Mutations in a minibinder against an Aliidiomarina histidine kinase

The target was a histidine kinase from Aliidiomarina.

Target sequence: MNSRNNQAIDWDLINQYRTLLGHDGLNDSIAMLQRVMPDYVVELKAAVVARDERTTRSQAHKIKGSCRSLGLMRVGEVMAWLEKEQWQWQEVDETVAAWPAQFEQDSALLTQG

Starting binder sequence: DDDDDDDDVDPVSRLLAIQMILRYEENGDPDLTLEEVQRRVREHLPRVANPEMDHALERAYRELRAARQ

Folding the sequences together gives this model.
């Protein structure tokens, strides 16, 4: 058991953003993430289809950074695994297929409130 | 070739950086330096203070200065 299982979202970070940027500023940043992520996922999936390990890992790094910058820790940790760990392409296929739905679910929690 | 600027900074990081700079300036320091902005982010938001955010802040700082003249 690690903290990742109990922490989809870094709410301390989100609250710090809300204090500094205001509700509207924070929501604009979340909306931007939600708007760009489909394109990032398309690029990731293309690299995975091509079995292009270098591009897969660099896209994972990019997606990880975007997620973590807005406190999406659970989905960010998946991309950290994809960026840094040893895996088989079958595991990557399954992971990348499932990831967008989890991202949508977790990012929707940021806009509740 | 027209998209070179977009490749340097993720749009989310750019928007966050722009907002942070504007909020720091709004709160009383109209002539904040880039180094002071980066220092405040390290102090107030340590969990996102990394080289990528420093770069995003630099690009956003330049963009905002260019827009004002």
């Amino acid at each position: 058991m690690n903290s990742r299982n109990n922490q989809a979202i870094d709410w301390d970070l989100i609250n710090q953003y809300r204090t500094l940027l205001g509700h509207d500023g924070l929501n604009d940043s979340i909306a931007m993430l939600q708007r760009v992520m489909p394109d990032y996922v398309v690029e990731l999936k293309a690299a995975v289809v091509a079995r292009d390990e270098r591009t897969t890992r660099s896209q994972a790094h990019k997606i990880k950074g975007s997620c973590r910058s807005l406190g999406l820790m659970r989905v960010g940790e998946v991309m950290a695994w994809l960026e840094k760990e040893q895996w088989q392409w079958q595991e990557v296929d399954e992971t990348v297929a499932a990831w967008p739905a989890q991202f949508e679910q977790d990012s929707a929690l940021l806009t509740q409130g | 070739d027209d998209d070179d600027d977009d490749d340097d900074v993720d749009p989310v990081s750019r928007l966050l950086a722009i907002q942070m700079i504007l909020r720091y300036e709004e709160n009383g320091d109209p002539d904040l330096t880039l180094e002071e902005v980066q220092r405040r982010v390290r102090e107030h938001l340590p969990r996102v203070a990394n080289p990528e955010m420093d770069h995003a802040l630099e690009r956003a700082y330049r963009e905002l200065r260019a827009a004002r003249q």

All structures and binding effects were computed rather than measured, and they may be mistaken.

The first mutant changed the binder from L to I at position 16 and from E to D at position 52. In the second helix, L16 had rested against target Y17, S29, S69 and L70, while E52, in the fourth, grazed target H61. Upon these mutations, the complex was predicted to form less readily than with the starting design. I16 lost target S69, and D52 had no lasting contact. Isoleucine branches nearer the backbone than leucine and may have fitted less well.

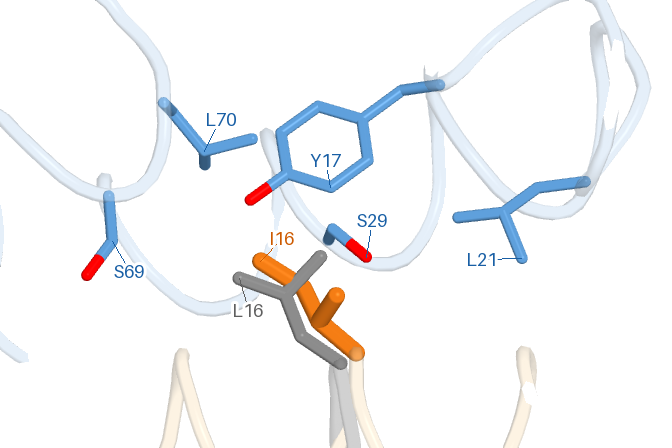
L to I at position 16, with the old side chain in gray, the new one in orange, and target Y17, L21, S29, S69 and L70 in blue. In every panel, a dashed line is a polar contact in that particular model; only those that persist from model to model count as bonds in the text.

The second mutant carried Y to M at position 24, which had touched target L20, and E to S at position 52, near target H61. Once these were made, the modelled binder gripped far more loosely than the starting design. M24 still met target L20, S52 made no stable contact, and binder Q19 lost target L21. These modest shifts did not explain so large a loss.

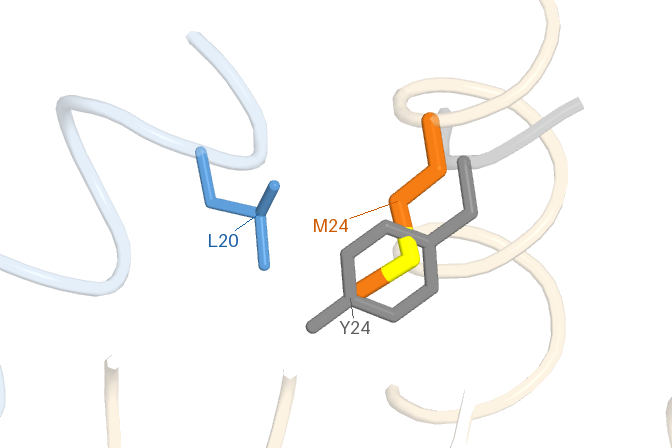
Y to M at position 24, beside target L20.

Next came V to K at position 12 and Q to F at position 19. V12 had nestled among target M32, L33 and L70, and Q19 had hydrogen-bonded to target S29 and the backbone of G25. The mutations left the predicted hold far looser, and the binder could not be reliably placed. Burying a charge in a hydrophobic patch and removing hydrogen bonds were both plausible causes.

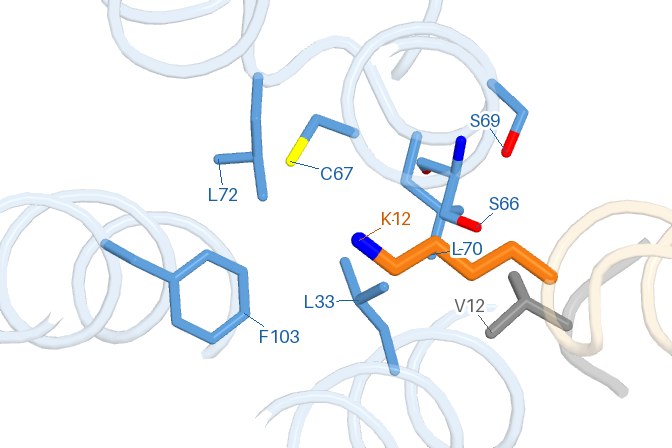
V to K at position 12, laid onto the earlier design's pose, with target L33, S66, S69 and L70.

Another mutant combined L to Q at position 16 with E to F at position 52, replacing the leucine beside target Y17 and L70 and the glutamate near target H61. Its predicted affinity fell. Q16 hydrogen-bonded to the backbone of target S69 but lost S29 and L70, and F52 found no regular partner. The binder loop at positions 45 to 47 also rearranged its contacts. The new bond may not have repaid the lost hydrophobic packing.

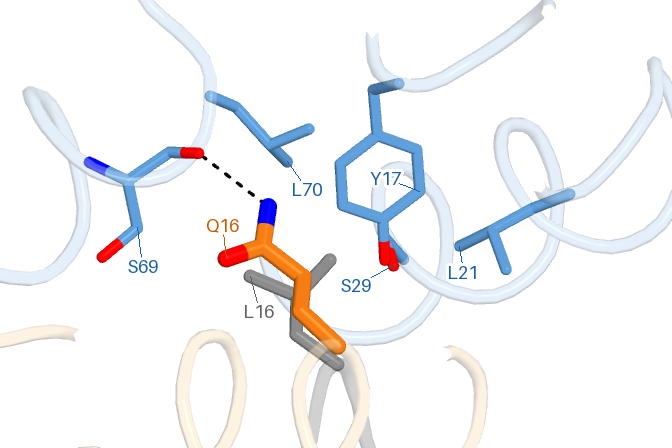
L to Q at position 16, with target Y17, S29, S69 and L70.

V to Y at position 12 was paired with L to W at position 45. V12 had met target M32, L33 and L70, and the loop residue L45 had lain against target Q16 and Y17. Upon these mutations, the complex was expected to form far less readily. No dependable binding geometry emerged, suggesting that one or both aromatic side chains were too bulky.

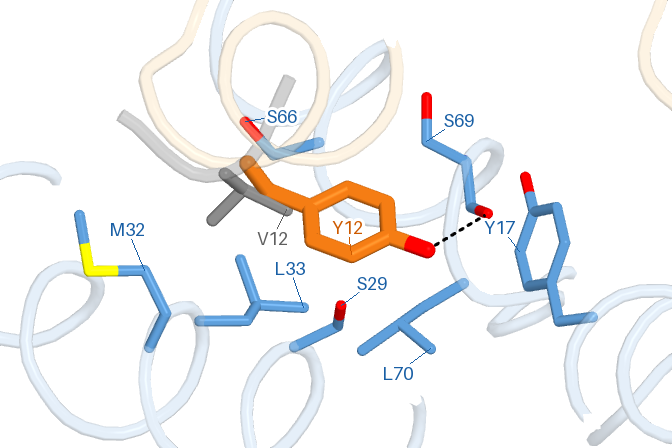
V to Y at position 12, with target Y17, M32, L33 and L70.

The following mutant had L to F at position 16, facing target Y17 and L70, and R to E at position 47, a loop residue salt-bridged to target D10. With both in place, the computed grip was far looser than that of the starting design. The bound arrangement was uncertain, but the ring may have crowded its site, and the glutamate could have repelled target D10.

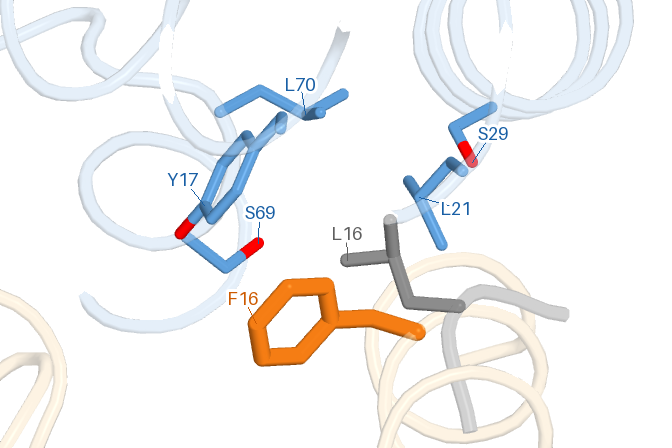
L to F at position 16, among target Y17, L21, S29 and L70.

L to F at position 15 was then tried with R to V at position 47. L15 had leaned on target D28 and M32, and R47 had paired with target D10. The mutations left the predicted hold looser. F15 added target S29, but binder P11 lost target M32, and V47 only brushed target D10 and L13. Loss of the salt bridge was a likely contributor.

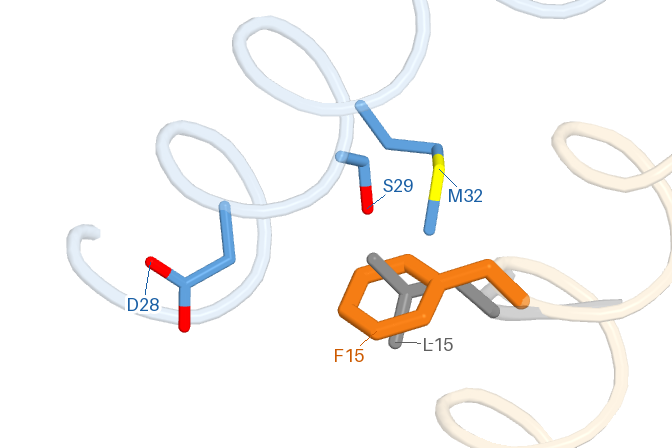
L to F at position 15, with target D28, S29 and M32.

V to Y at position 12, at the patch formed by target M32, L33 and L70, returned alongside R to K at position 23. R23 had contacted target L20 and L21 and hydrogen-bonded to the latter's backbone. For this mutant, predicted affinity fell steeply. Again the binder had no reliable placement, which cast suspicion on the shared tyrosine, although it was never tested alone.

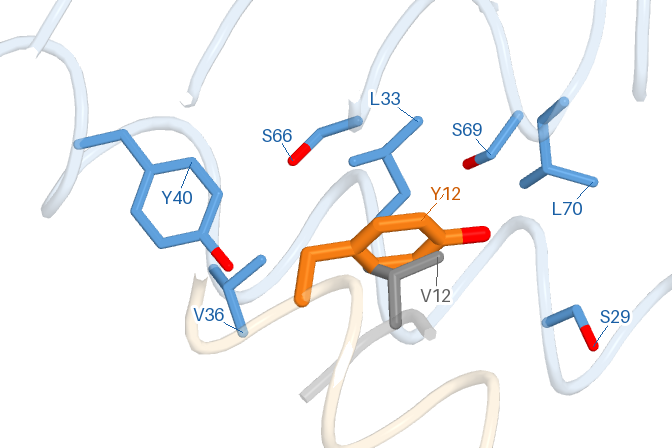
V to Y at position 12, with target L33, V36, Y40 and L70.

The next mutant joined D to E at position 10 with L to I at position 16. Binder D10 had hydrogen-bonded to target Y40 and S66, and L16 had touched target Y17, S29, S69 and L70. Upon mutation, the modelled complex formed less readily. E10 kept both hydrogen bonds, but I16 lost target S29 and binder P11 lost target M32, so poorer packing seemed the likelier cause.

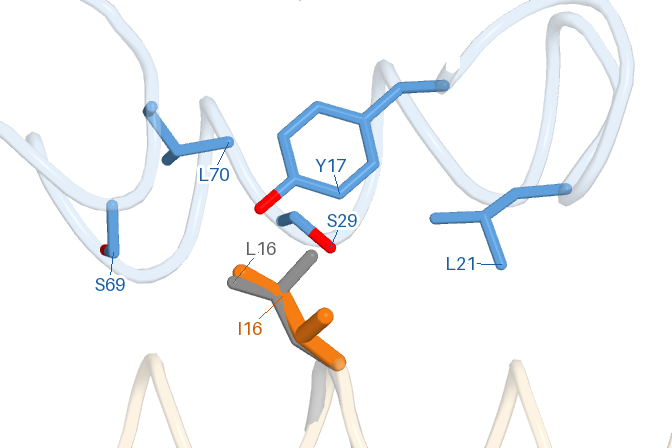
L to I at position 16, with target Y17, S29, S69 and L70.

P to M at position 11 and L to K at position 15 altered residues that shared target M32, with P11 also reaching target V36 and L15 target D28. Once both were made, the binder was predicted to grip more loosely. Those contacts survived, the M11 backbone hydrogen-bonded to target Y40, and K15 reached target S29, so the contacts did not explain the result. Proline may have helped to steady the start of the helix.

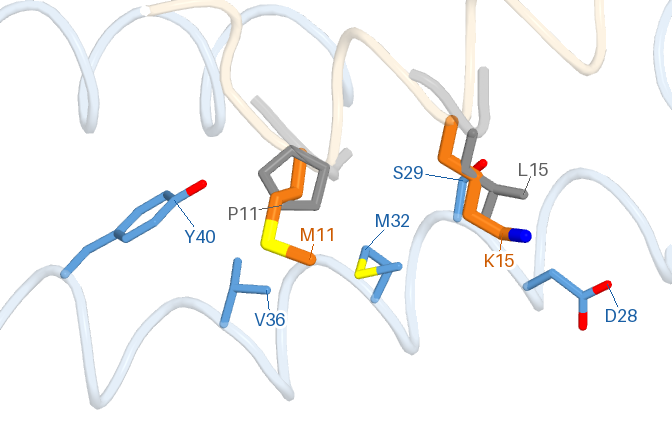
L to K at position 15 and P to M at position 11, with target D28, M32, V36 and Y40.

M to L at position 20 was combined with H to D at position 44. M20 had touched target L20, and H44, in the third helix, had skimmed target Q16. The mutations left the predicted hold tighter, and this mutant became the best design so far, with both carried forward. Binder L20 met target L20 and L21, while binder D44 and L45 gained contact with target L20 and binder Y24 lost it. Closer packing around these target leucines probably helped, though neither mutation could be credited alone.

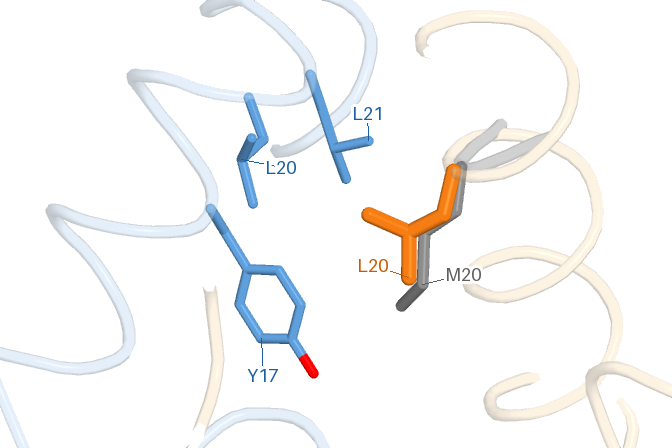
M to L at position 20, with target Y17, L20 and L21.

On this new background came L to F at position 16 and L to I at position 45. Both leucines had touched target Y17, with L45 also spanning target Q16 and L20. Predicted affinity fell sharply relative to the best design so far, and no trustworthy bound structure was obtained. This echoed the earlier F16 mutant and suggested too little room for a ring.

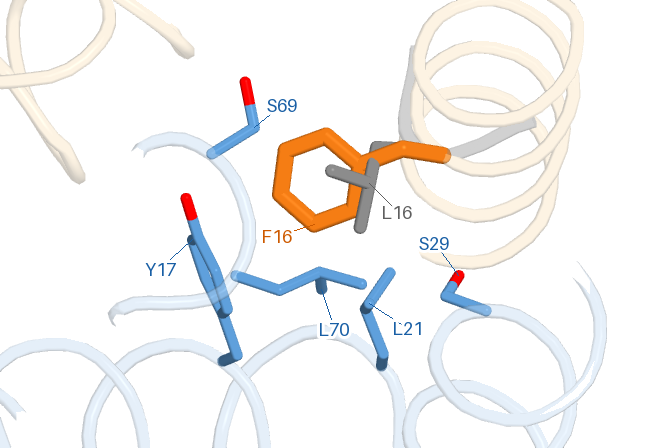
L to F at position 16, with target Y17, S29, S69 and L70.

L to I at position 16, beside target Y17, S29, S69 and L70, was next paired with E to L at position 52, near target H61. Upon these mutations, the complex was computed to form less readily. I16 kept only target Y17 and L70, L52 had no persistent contact, and binder R47 lost a salt bridge to target D12. I16 had now accompanied a loss with three different companions, implying that leucine's shape mattered as well as its hydrophobicity.

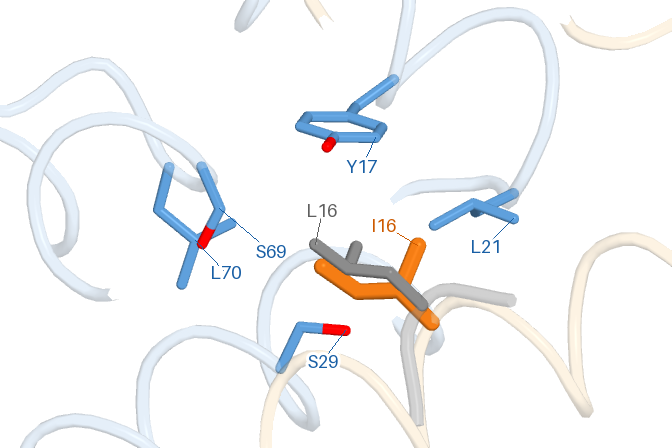
L to I at position 16, among target Y17, L21, S29 and L70.

A further mutant carried Q to R at position 19 and D to F at position 44. Q19 had hydrogen-bonded to target G25 and S29, and D44 had rested on target L20. Once mutated, the binder was expected to grip far more loosely than the best design so far. R19 exchanged those hydrogen bonds for a salt bridge with target D28, and F44 merely grazed target Q16. The ion pair may have been a poor substitute for glutamine's close polar fit.

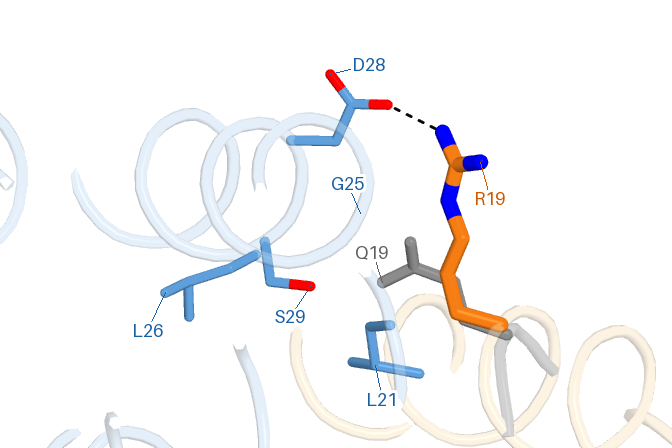
Q to R at position 19, with target L21, G25, D28 and S29.

D to N at position 44, next to target L20, came with V to F at position 48, a loop residue touching target L13. The pair left the modelled hold far looser. F48 extended to target Y17 and S69 as well as L13, while N44 made only glancing contact with target Q16 and L20. The ring may have strained the loop despite its wider reach, or the weaker contact at position 44 may have been costly.

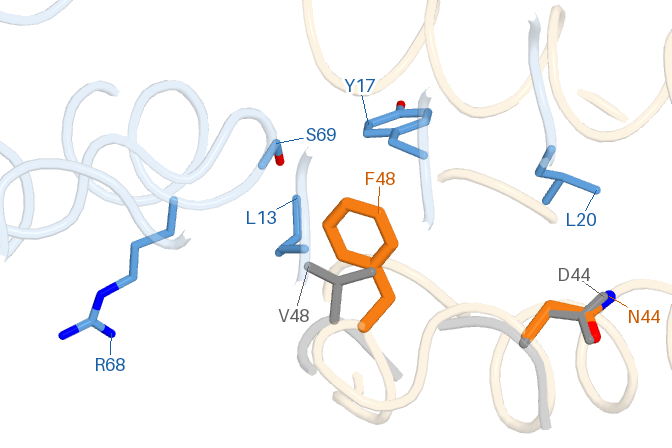
V to F at position 48 and D to N at position 44, with target L13, Y17, L20 and S69.

L to Y at position 16 and E to K at position 52 again replaced the residues facing target Y17 and H61, respectively. For this mutant, predicted affinity dropped greatly. The binder's position on the target was unresolved, as with phenylalanine at position 16, consistent with a site too confined for aromatic side chains.

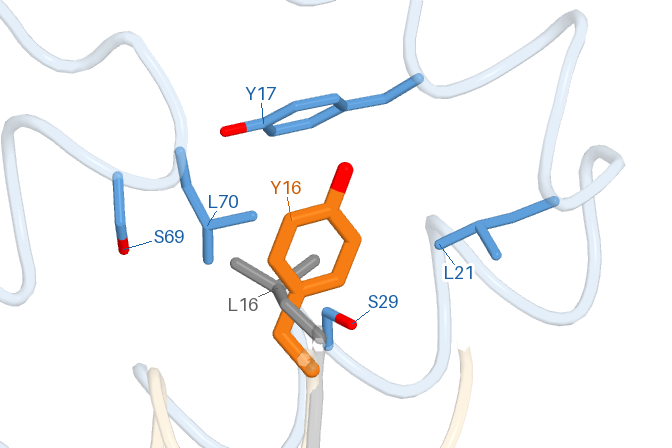
L to Y at position 16, with target Y17, S29, S69 and L70.

V to H at position 12, against target M32, L33 and L70, was tested with E to R at position 52, near target H61. Upon these mutations, the complex was predicted to form about as readily as before, and neither was kept. H12 preserved valine's contacts and hydrogen-bonded to target S69 and the backbone of S66, while R52 touched target G65. However, binder L16 lost target S69 and L70, and binder Q19 lost target L21, so gains and losses may have cancelled.

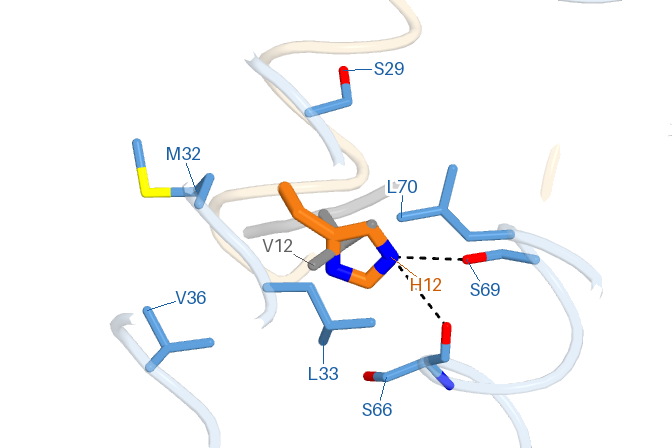
V to H at position 12, with target M32, L33, S66, S69 and L70.

S to D at position 13 was combined with V to A at position 48. S13 had only brushed target S69, and V48 had sat against target L13. Once both were made, the modelled binder gripped more tightly, and it became the best design so far, with both carried forward. D13 hydrogen-bonded to target S69, and A48 lightly touched target L13 and Y17. The new bond, a less crowded loop or both may have outweighed binder L16 losing target S69 and binder R47 losing its salt bridge to target D12.

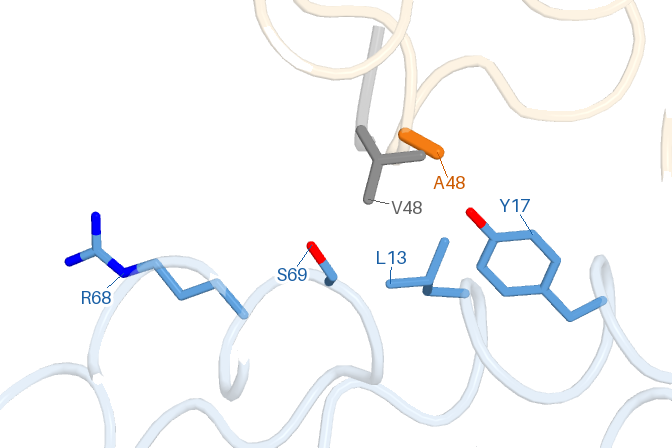
V to A at position 48, with target L13, Y17, R68 and S69.

Another mutant introduced L to V at position 15, which had contacted target D28 and M32, and E to D at position 52, near target H61. These left the predicted hold looser than that of the best design so far. V15 kept its neighbours and added target S29, D52 had no stable partner, and binder R23 gained packing and a hydrogen bond with target L20. Meanwhile, binder Q19 lost its hydrogen bond to target S29, and binder L20 parted from target L20, perhaps because the helix had shifted unfavorably.

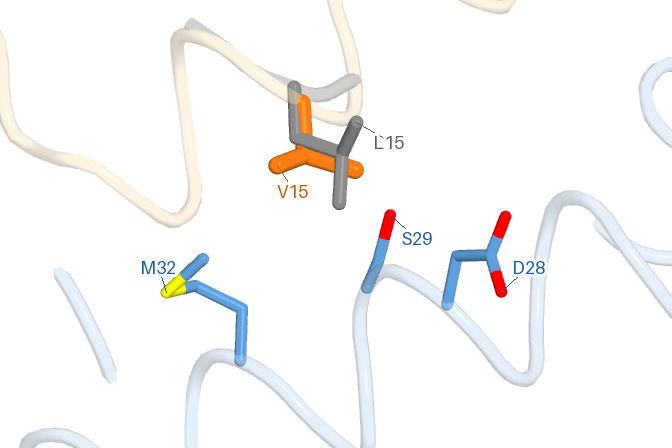
L to V at position 15, with target D28, S29 and M32.

The best design overall therefore carried S to D at position 13, M to L at position 20, H to D at position 44 and V to A at position 48. It was predicted to bind far better than the starting design, and its interface was modelled with confidence.

Final binder sequence: DDDDDDDDVDPVDRLLAIQLILRYEENGDPDLTLEEVQRRVREDLPRAANPEMDHALERAYRELRAARQ

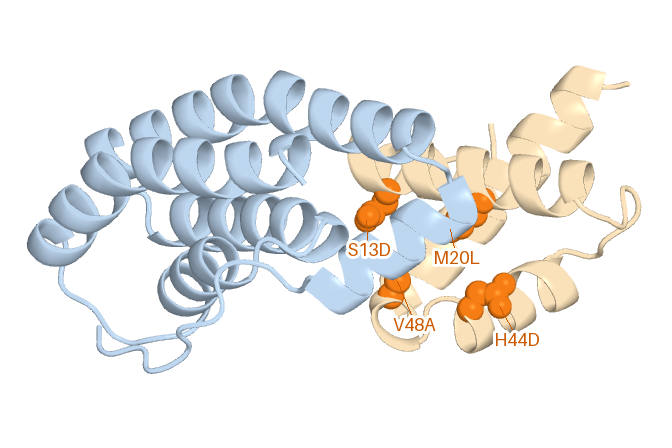
The whole final complex, with the target in pale blue, the binder in pale orange and the side chains that differ from the start as orange spheres.

The predictions favored a binder whose second helix laid nonaromatic, hydrophobic side chains along the target's helices. Binder P11, V12 and L15 surrounded target M32, binder L16 met target Y17, S29 and L70, and binder L20 covered target Y17, L20 and L21. Polar side chains supplied hydrogen bonds around this strip: binder D10 to target Y40 and S66, D13 to target S69, Q19 to target G25 and S29, and R23 to target L21. Beyond the helix, the preferred design placed D44 and L45 against target L20, a positive R47 opposite target D10, and a small residue at position 48.

The predictions disfavored tyrosine or lysine at binder position 12, although histidine was tolerated, as well as every replacement tried for L15, L16, Q19 and R47, and phenylalanine at position 48. No mutant altered at position 52 brought a gain. Because mutations always came in pairs, these preferences remained inferences, best supported at position 16. Overall, the predictions favored adding contacts while preserving the central leucines and the hydrogen bonds of Q19.